User: The target is 2-hydroxychromene-2-carboxylate isomerase from Myxococcota: MPVDFYFDYASPFAYLASETLASRLPSTEIRFRPVYLRGFDLFAKGVPFSPAKTQYLARDFHRCADHHGVPHRFPSNFPINGLYALRGATWTLKNGGFERFHAAAYRAAWAEDRNIGDKSVVIEIANEAGLDWEAFAAGIDSPEIKDQLKAATAEAEARGAFGVPTFFVGDAMFWGHDRMDYVARAARGEA

The starting design is a 65-residue minibinder: MKIEDLTKKEKRELVRQLIHAIVHGEYDPNDPESQLAEEIFQENYMEWANDEEDEDVYSFPAAFF

Here is the predicted structure of the unmutated complex.
Amino acid sequence: MPVDFYFDYASPFAYLASETLASRLPSTEIRFRPVYLRGFDLFAKGVPFSPAKTQYLARDFHRCADHHGVPHRFPSNFPINGLYALRGATWTLKNGGFERFHAAAYRAAWAEDRNIGDKSVVIEIANEAGLDWEAFAAGIDSPEIKDQLKAATAEAEARGAFGVPTFFVGDAMFWGHDRMDYVARAARGEA
Amino acid sequence: MKIEDLTKKEKRELVRQLIHAIVHGEYDPNDPESQLAEEIFQENYMEWANDEEDEDVYSFPAAFF
């Protein structure tokens, strides 16, 4: 069964999920779903800031990345603004080149310490990935791509997503990179 | 420096620097600058989260969800 994979480039754990899709979900059709997490209505209502939880999650990211052999470097500019890169993902899903752009954008942010919150950096990444960077730059500024990302974000939240990575196999929802074993079972029809 | 004398961009940068210190194991809860940034976050995150037209803002705490 195909798997819907919801991600935001601002997420360290969705990076881990994305980098391990091939090994943990082998022979599985992945439908990539960029969403803008900050756009979830959930976060408009306030979420407590916890330094202890924040520190734990950063440490846990490194532990999990090491365990899976995922190249990683925590961004010096964390927290990340993923918006322009997510529009890039949306544009490339429509116009081609998604696989190269997606891998490059995630690695730029989480392995190479590049600031993907800077639109000019995102355009540079698109150029390095072999895309028509002028068309890409125009595309990510277009109302059509902005509206598509906003609509996809709203649809994900309406479907029940509250964070990323989130996976759907039919109606079955799984949240977190540490649930990918369950995602694989569901994709095989084992539930 | 008083919170009301800071621009929105300056406030967000101070909070970003606090978060950066935490994720790199450099957080000191007794540091006055950390305390100021925590206060800024508590007073402003609702407004920041609800500003749909501001596209030049980082995703936190959402990045960890």
């Amino acid at each position: 069964m195909p798997v819907d994979f919801y991600f935001d480039y601002a997420s360290p754990f969705a990076y881990l999920a994305s980098e391990t899709l091939a090994s943990r979900l082998p022979s599985t059709e992945i439908r990539f779903r960029p969403v803008y997490l900050r756009g979830f209505d959930l976060f408009a209502k306030g979420v407590p800031f916890s330094p202890a939880k924040t520190q734990y999650l950063a440490r846990d990211f490194h532990r999990c990345a090491d365990h899976h052999g995922v190249p990683h470097r925590f961004p010096s500019n964390f927290p990340i603004n993923g918006l322009y890169a997510l529009r890039g993902a949306t544009w490339t899903l429509k116009n081609g080149g998604f696989e190269r752009f997606h891998a490059a954008a995630y690695r730029a942010a989480w392995a190479e310490d590049r600031n993907i919150g800077d639109k000019s950096v995102v355009i540079e990444i698109a150029n390095e990935a072999g895309l028509d960077w002028e068309a890409f730059a125009a595309g990510i500024d277009s109302p059509e791509i902005k509206d598509q990302l906003k609509a996809a974000t709203a649809e994900a939240e309406a479907r029940g997503a509250f964070g990323v990575p989130t996976f759907f196999v039919g109606d079955a929802m799984f949240w977190g990179h540490d649930r990918m074993d369950y995602v694989a079972r569901a994709a095989r029809g084992e539930a | 420096m008083k919170i009301e004398d800071l621009t929105k961009k300056e406030k967000r940068e101070l909070v970003r620097q606090l978060i950066h210190a935490i994720v790199h194991g450099e957080y000191d809860p007794n540091d006055p600058e950390s305390q100021l940034a925590e206060e800024i976050f508590q007073e402003n995150y609702m407004e920041w989260a609800n500003d749909e037209e501001d596209e030049d803002v980082y995703s936190f705490p959402a990045a960890f969800f």

Where do they meet?

Model: The binder's three helices and tail cover a largely nonpolar site that includes target F43, V47, F49, F78 and P79, with polar groups from R38, S76 and N81. All structures and outcomes here come from comparing computed models, not from measurement.

User: Binder V57, in helix 3, rests against target R38. Would V57T be preferred over the starting design?

Model: No, the start is predicted to bind better. Threonine keeps R38 and adds a backbone hydrogen bond to target N81, but binder N50 and D54 lose hydrogen bonds, which may offset the gain.

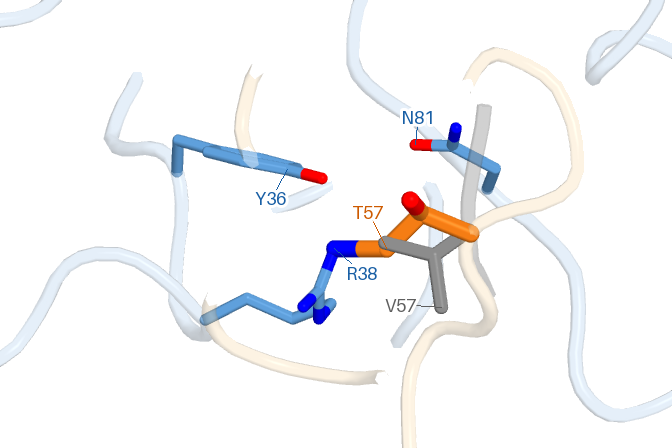
V57T near target Y36, R38 and N81, with the old side chain gray, the new one orange and target residues blue. In every panel, a dashed line is a polar contact in that particular model; a bond that most other predictions lack is treated as absent in the text.

User: Binder loop residue N50 hydrogen-bonds to target A44's backbone. Is predicted binding worse or better with N50Y+V57W?

Model: Worse. The variant has no reliable placement. Either large ring could crowd the interface.

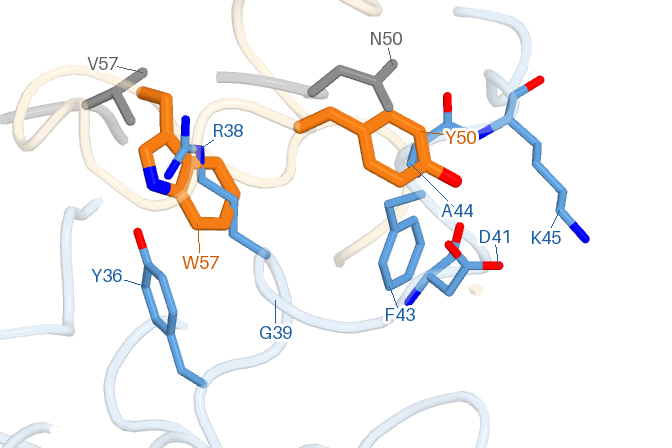
N50Y+V57W laid onto the earlier design's pose, near target R38, F43 and A44.

User: Binder F64, ending helix 3, sits among target P12, F13, T54, L57 and F78. Would F64L help or hurt?

Model: It is predicted to hurt, leaving no convincing pose. Leucine is also nonpolar, so this pocket probably needs phenylalanine's size and flat shape.

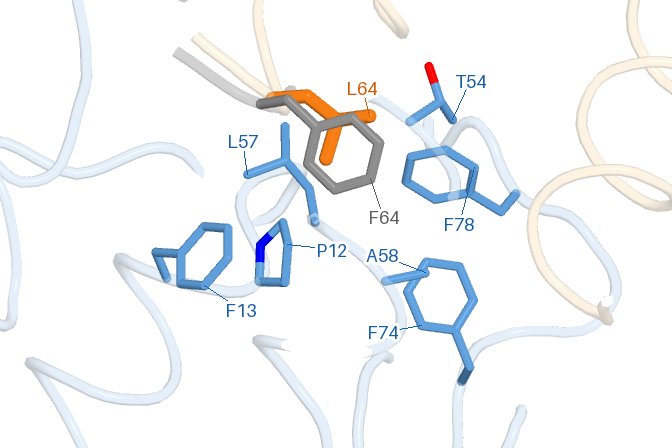
F64L among target P12, F13, T54, L57 and F78.

User: The binder's terminal F65 touches target F43 and V47, and its backbone bonds to V164 and W175. Does F65W leave binding unchanged?

Model: No, predicted binding goes down. Tryptophan keeps those contacts and reaches target F162, but binder H20 loses target S76. The bulkier ring may shift helix 1 indirectly.

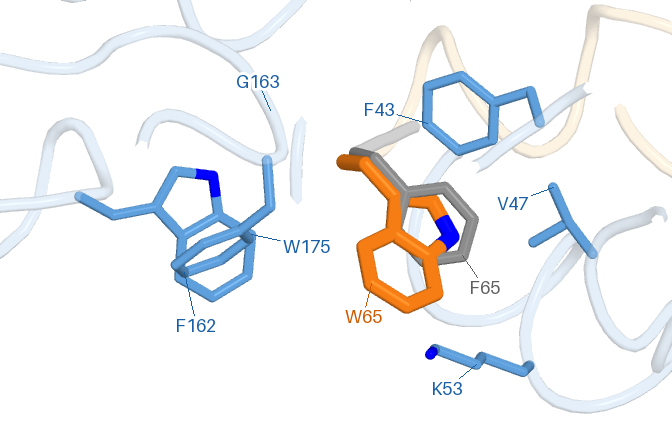
F65W beside target F43, V47, F162 and W175.

User: Binder M46, in helix 2, contacts target A44 and K45, while D56, in helix 3, grazes N81 and Y84. Would M46P+D56E be preferred?

Model: No, the models favor the start. Proline keeps only K45, glutamate finds no lasting partner, and helix 1 loses its hydrogen bonds to target S76. Proline may distort helix 2, though either swap could be responsible.

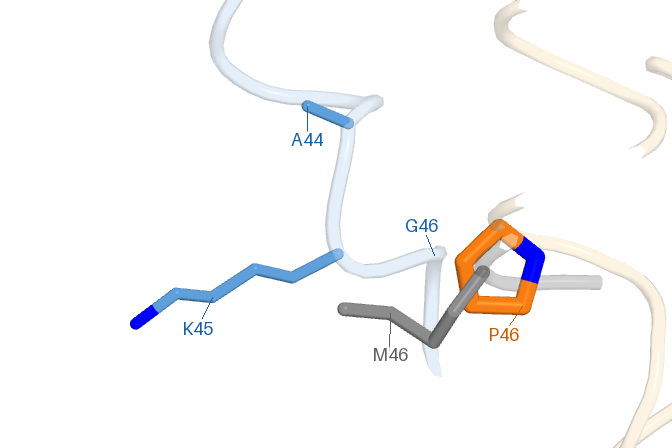
M46P beside target A44, K45 and G46.

User: Binder loop residue Y27 touches target P51, A49 in helix 2 brushes F43 and A44, and F64 occupies its pocket. Is Y27H+A49G+F64Y worse or better?

Model: Worse in the prediction, with no dependable pose. A buried hydroxyl or a helix loosened by glycine could be costly, but no swap is isolated.

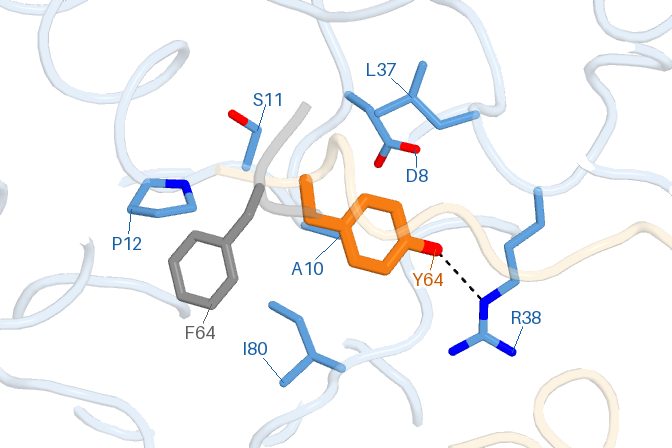
F64Y near target A10, P12, L37 and I80.

User: Binder W48, in helix 2, makes a backbone hydrogen bond to target R38, and M46 meets A44 and K45. Would M46E+W48Y help or hurt?

Model: It is expected to hurt. The complex is too uncertain for its contacts to explain why.

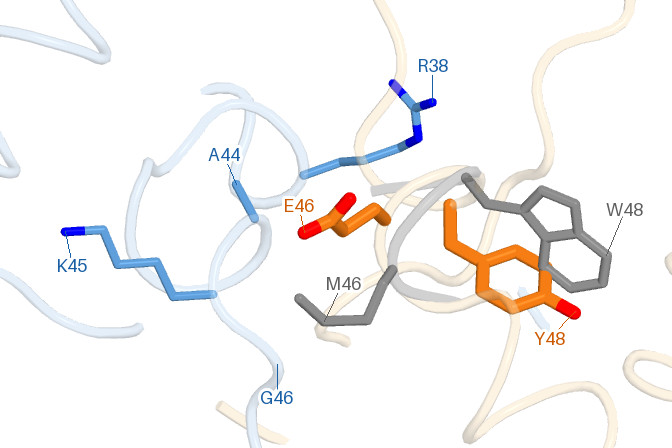
M46E+W48Y near target R38, A44 and K45.

User: Binder Y45, in helix 2, lies against target G46; in helix 3, P61 meets V47 and A62 meets L37 and F43. Does Y45V+P61W+A62F leave binding unchanged?

Model: No, computed binding falls, and no trustworthy pose emerges. The new rings may not fit where small residues sat, though losing tyrosine could also matter.

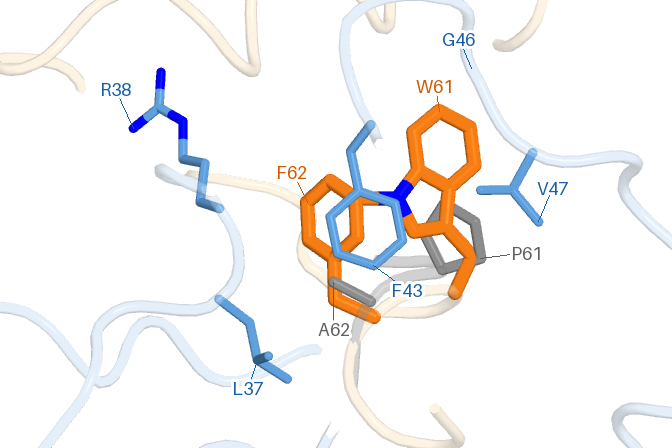
A62F+P61W near target L37, F43 and V47.

User: Binder D56 only skims target N81 and Y84. Would D56V be preferred?

Model: Yes, it is predicted to bind better and becomes the current lead. Valine settles against target P79 and N81, while binder Y45 gains V47 and P48. A compact nonpolar group probably suits the proline ring better than a charged carboxylate does.

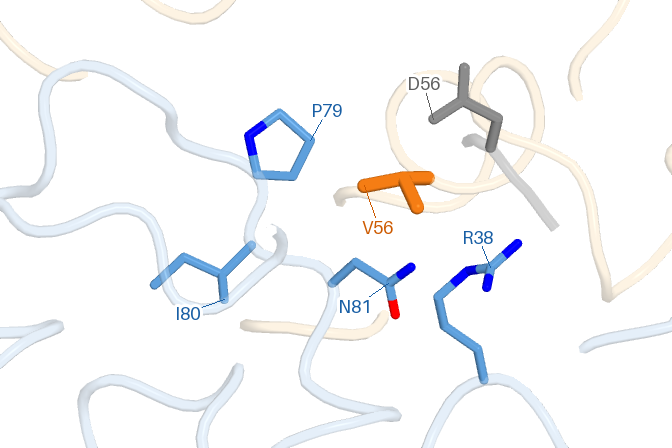
D56V near target R38, P79 and N81, with the old binder laid onto the new pose.

User: Binder I19, in helix 1, contacts target F78 and P79, and W48 now grazes F43, A44 and G46. Is adding I19L+W48L worse or better?

Model: Far worse, by prediction. L19 trades target F78 for F49, L48 holds no stable contact, and binder Y45 loses V47 and P48. Either swap may disturb how the helices sit.

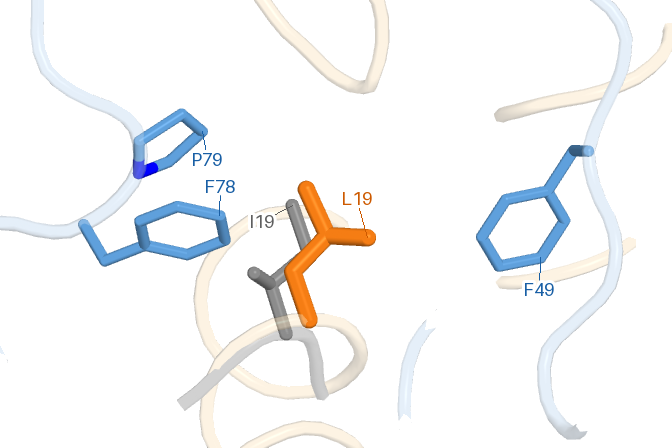
I19L beside target F49, F78 and P79.

User: Binder E55, in helix 3, lightly touches target R38, while F64 now meets P12, T54, L57, F74 and F78. Would E55D+F64I help or hurt?

Model: It is predicted to hurt greatly, with no credible pose. That fits the earlier F64 replacements, although E55D may contribute.

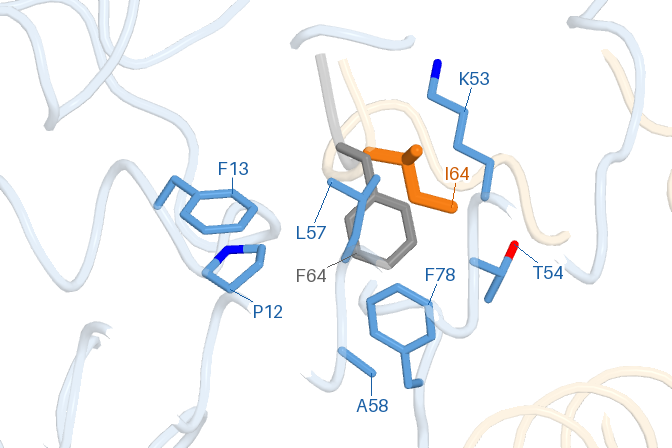
F64I among target P12, T54, L57 and F78.

User: Binder H20, in helix 1, touches target S76; S59, in helix 3, hydrogen-bonds to R38; and F65 lies against F43 and V47. Does H20R+S59N+F65Y leave binding unchanged?

Model: No, predicted binding rises, making this the current lead, with D56V retained. R20 hydrogen-bonds to the backbone of target S76, N77 and F78, N59 bonds to F43's backbone, and Y65 preserves the tail's contacts. Longer hydrogen-bond donors plausibly reach exposed carbonyls, but no single swap can be credited.

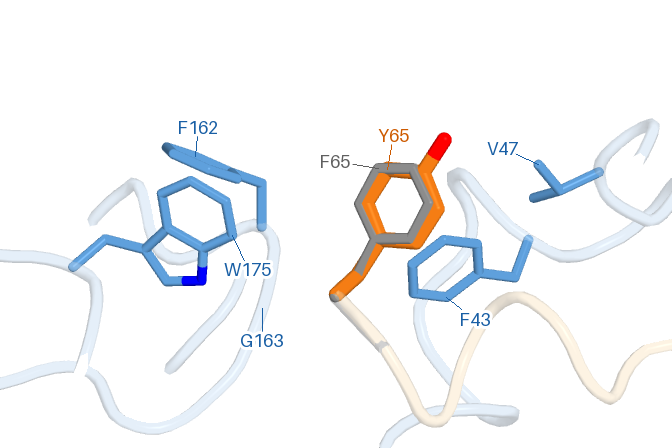
F65Y beside target F43, V47 and W175.

User: Binder I22, in helix 1, nestles among target F49, P51, T54 and Q55. Would I22W be preferred over the current lead?

Model: No, the current lead is predicted to bind far better. Tryptophan loses target F49 and Q55, and helix 2 sheds contacts too. The ring is probably too large for this hollow.

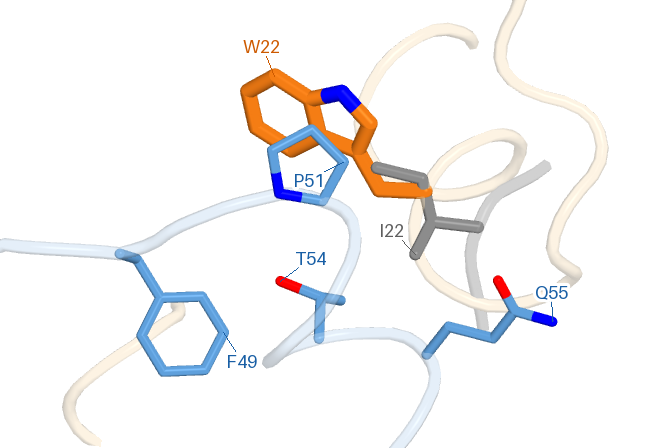
I22W among target F49, P51, T54 and Q55.

User: Binder F41, in helix 2, touches target F49, and F60, in helix 3, spans F49, T54, F78 and P79. Is F41Y+F60A worse or better?

Model: The models say worse. Y41 adds a hydrogen bond to target V47's backbone, but A60 retains only P79, and binder N59 loses its bond to F43. These contacts don't settle which swap is responsible.

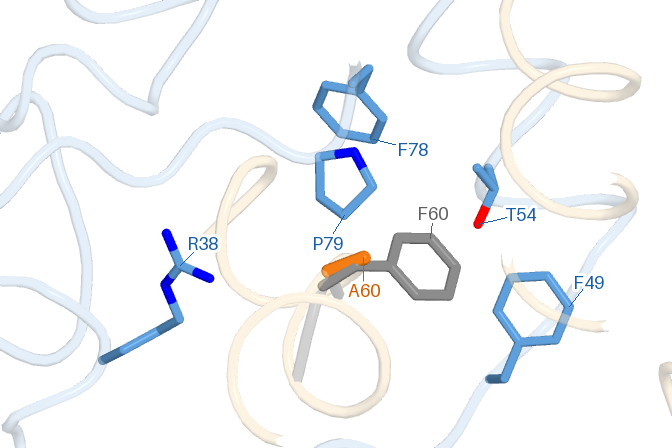
F60A near target F49, T54, F78 and P79.

User: With binder I22 and F60 both touching target F49 and T54, would I22V+F60A help or hurt?

Model: It is predicted to help and becomes the current lead. Valine keeps isoleucine's partners, A60 again touches only target P79, and binder I19 moves from P79 to F49. Smaller side chains may let the helices sit closer. F60's ring appears dispensable here, though neither swap appears alone.

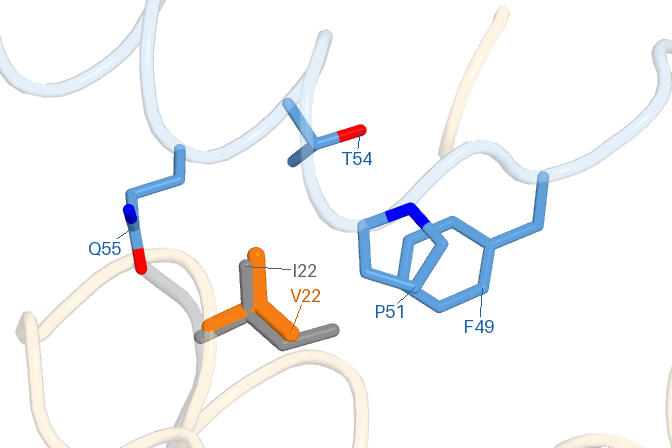
I22V among target F49, P51, T54 and Q55.

User: Which design is best overall?

Model: That one, carrying H20R+I22V+D56V+S59N+F60A+F65Y. It has a confidently modelled interface and is predicted to bind far better than the start: MKIEDLTKKEKRELVRQLIRAVVHGEYDPNDPESQLAEEIFQENYMEWANDEEDEVVYNAPAAFY

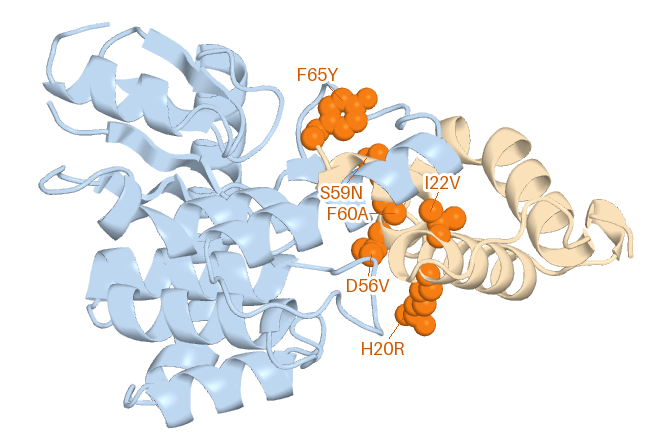
The final complex, with the target pale blue, the binder pale orange and side chains that differ from the start as orange spheres.

User: What does this target want from a binder?

Model: The predictions favor phenylalanine at binder position 64, in the pocket around target P12, L57 and F78, and small branched nonpolar residues at 22, against target F49 and P51, and at 56, against P79. Binder I19, F41 and Y45 round out the nonpolar surface, and alanine suffices at 60 alongside V22.

As a group, they favor arginine at 20 and asparagine at 59, bonding to target backbone, with tyrosine at 65, whose own backbone bonds to target V164 and W175.

They argue against tryptophan at 22 or 65, threonine at 57 and replacing F64, and, less certainly, against large rings at 61 and 62.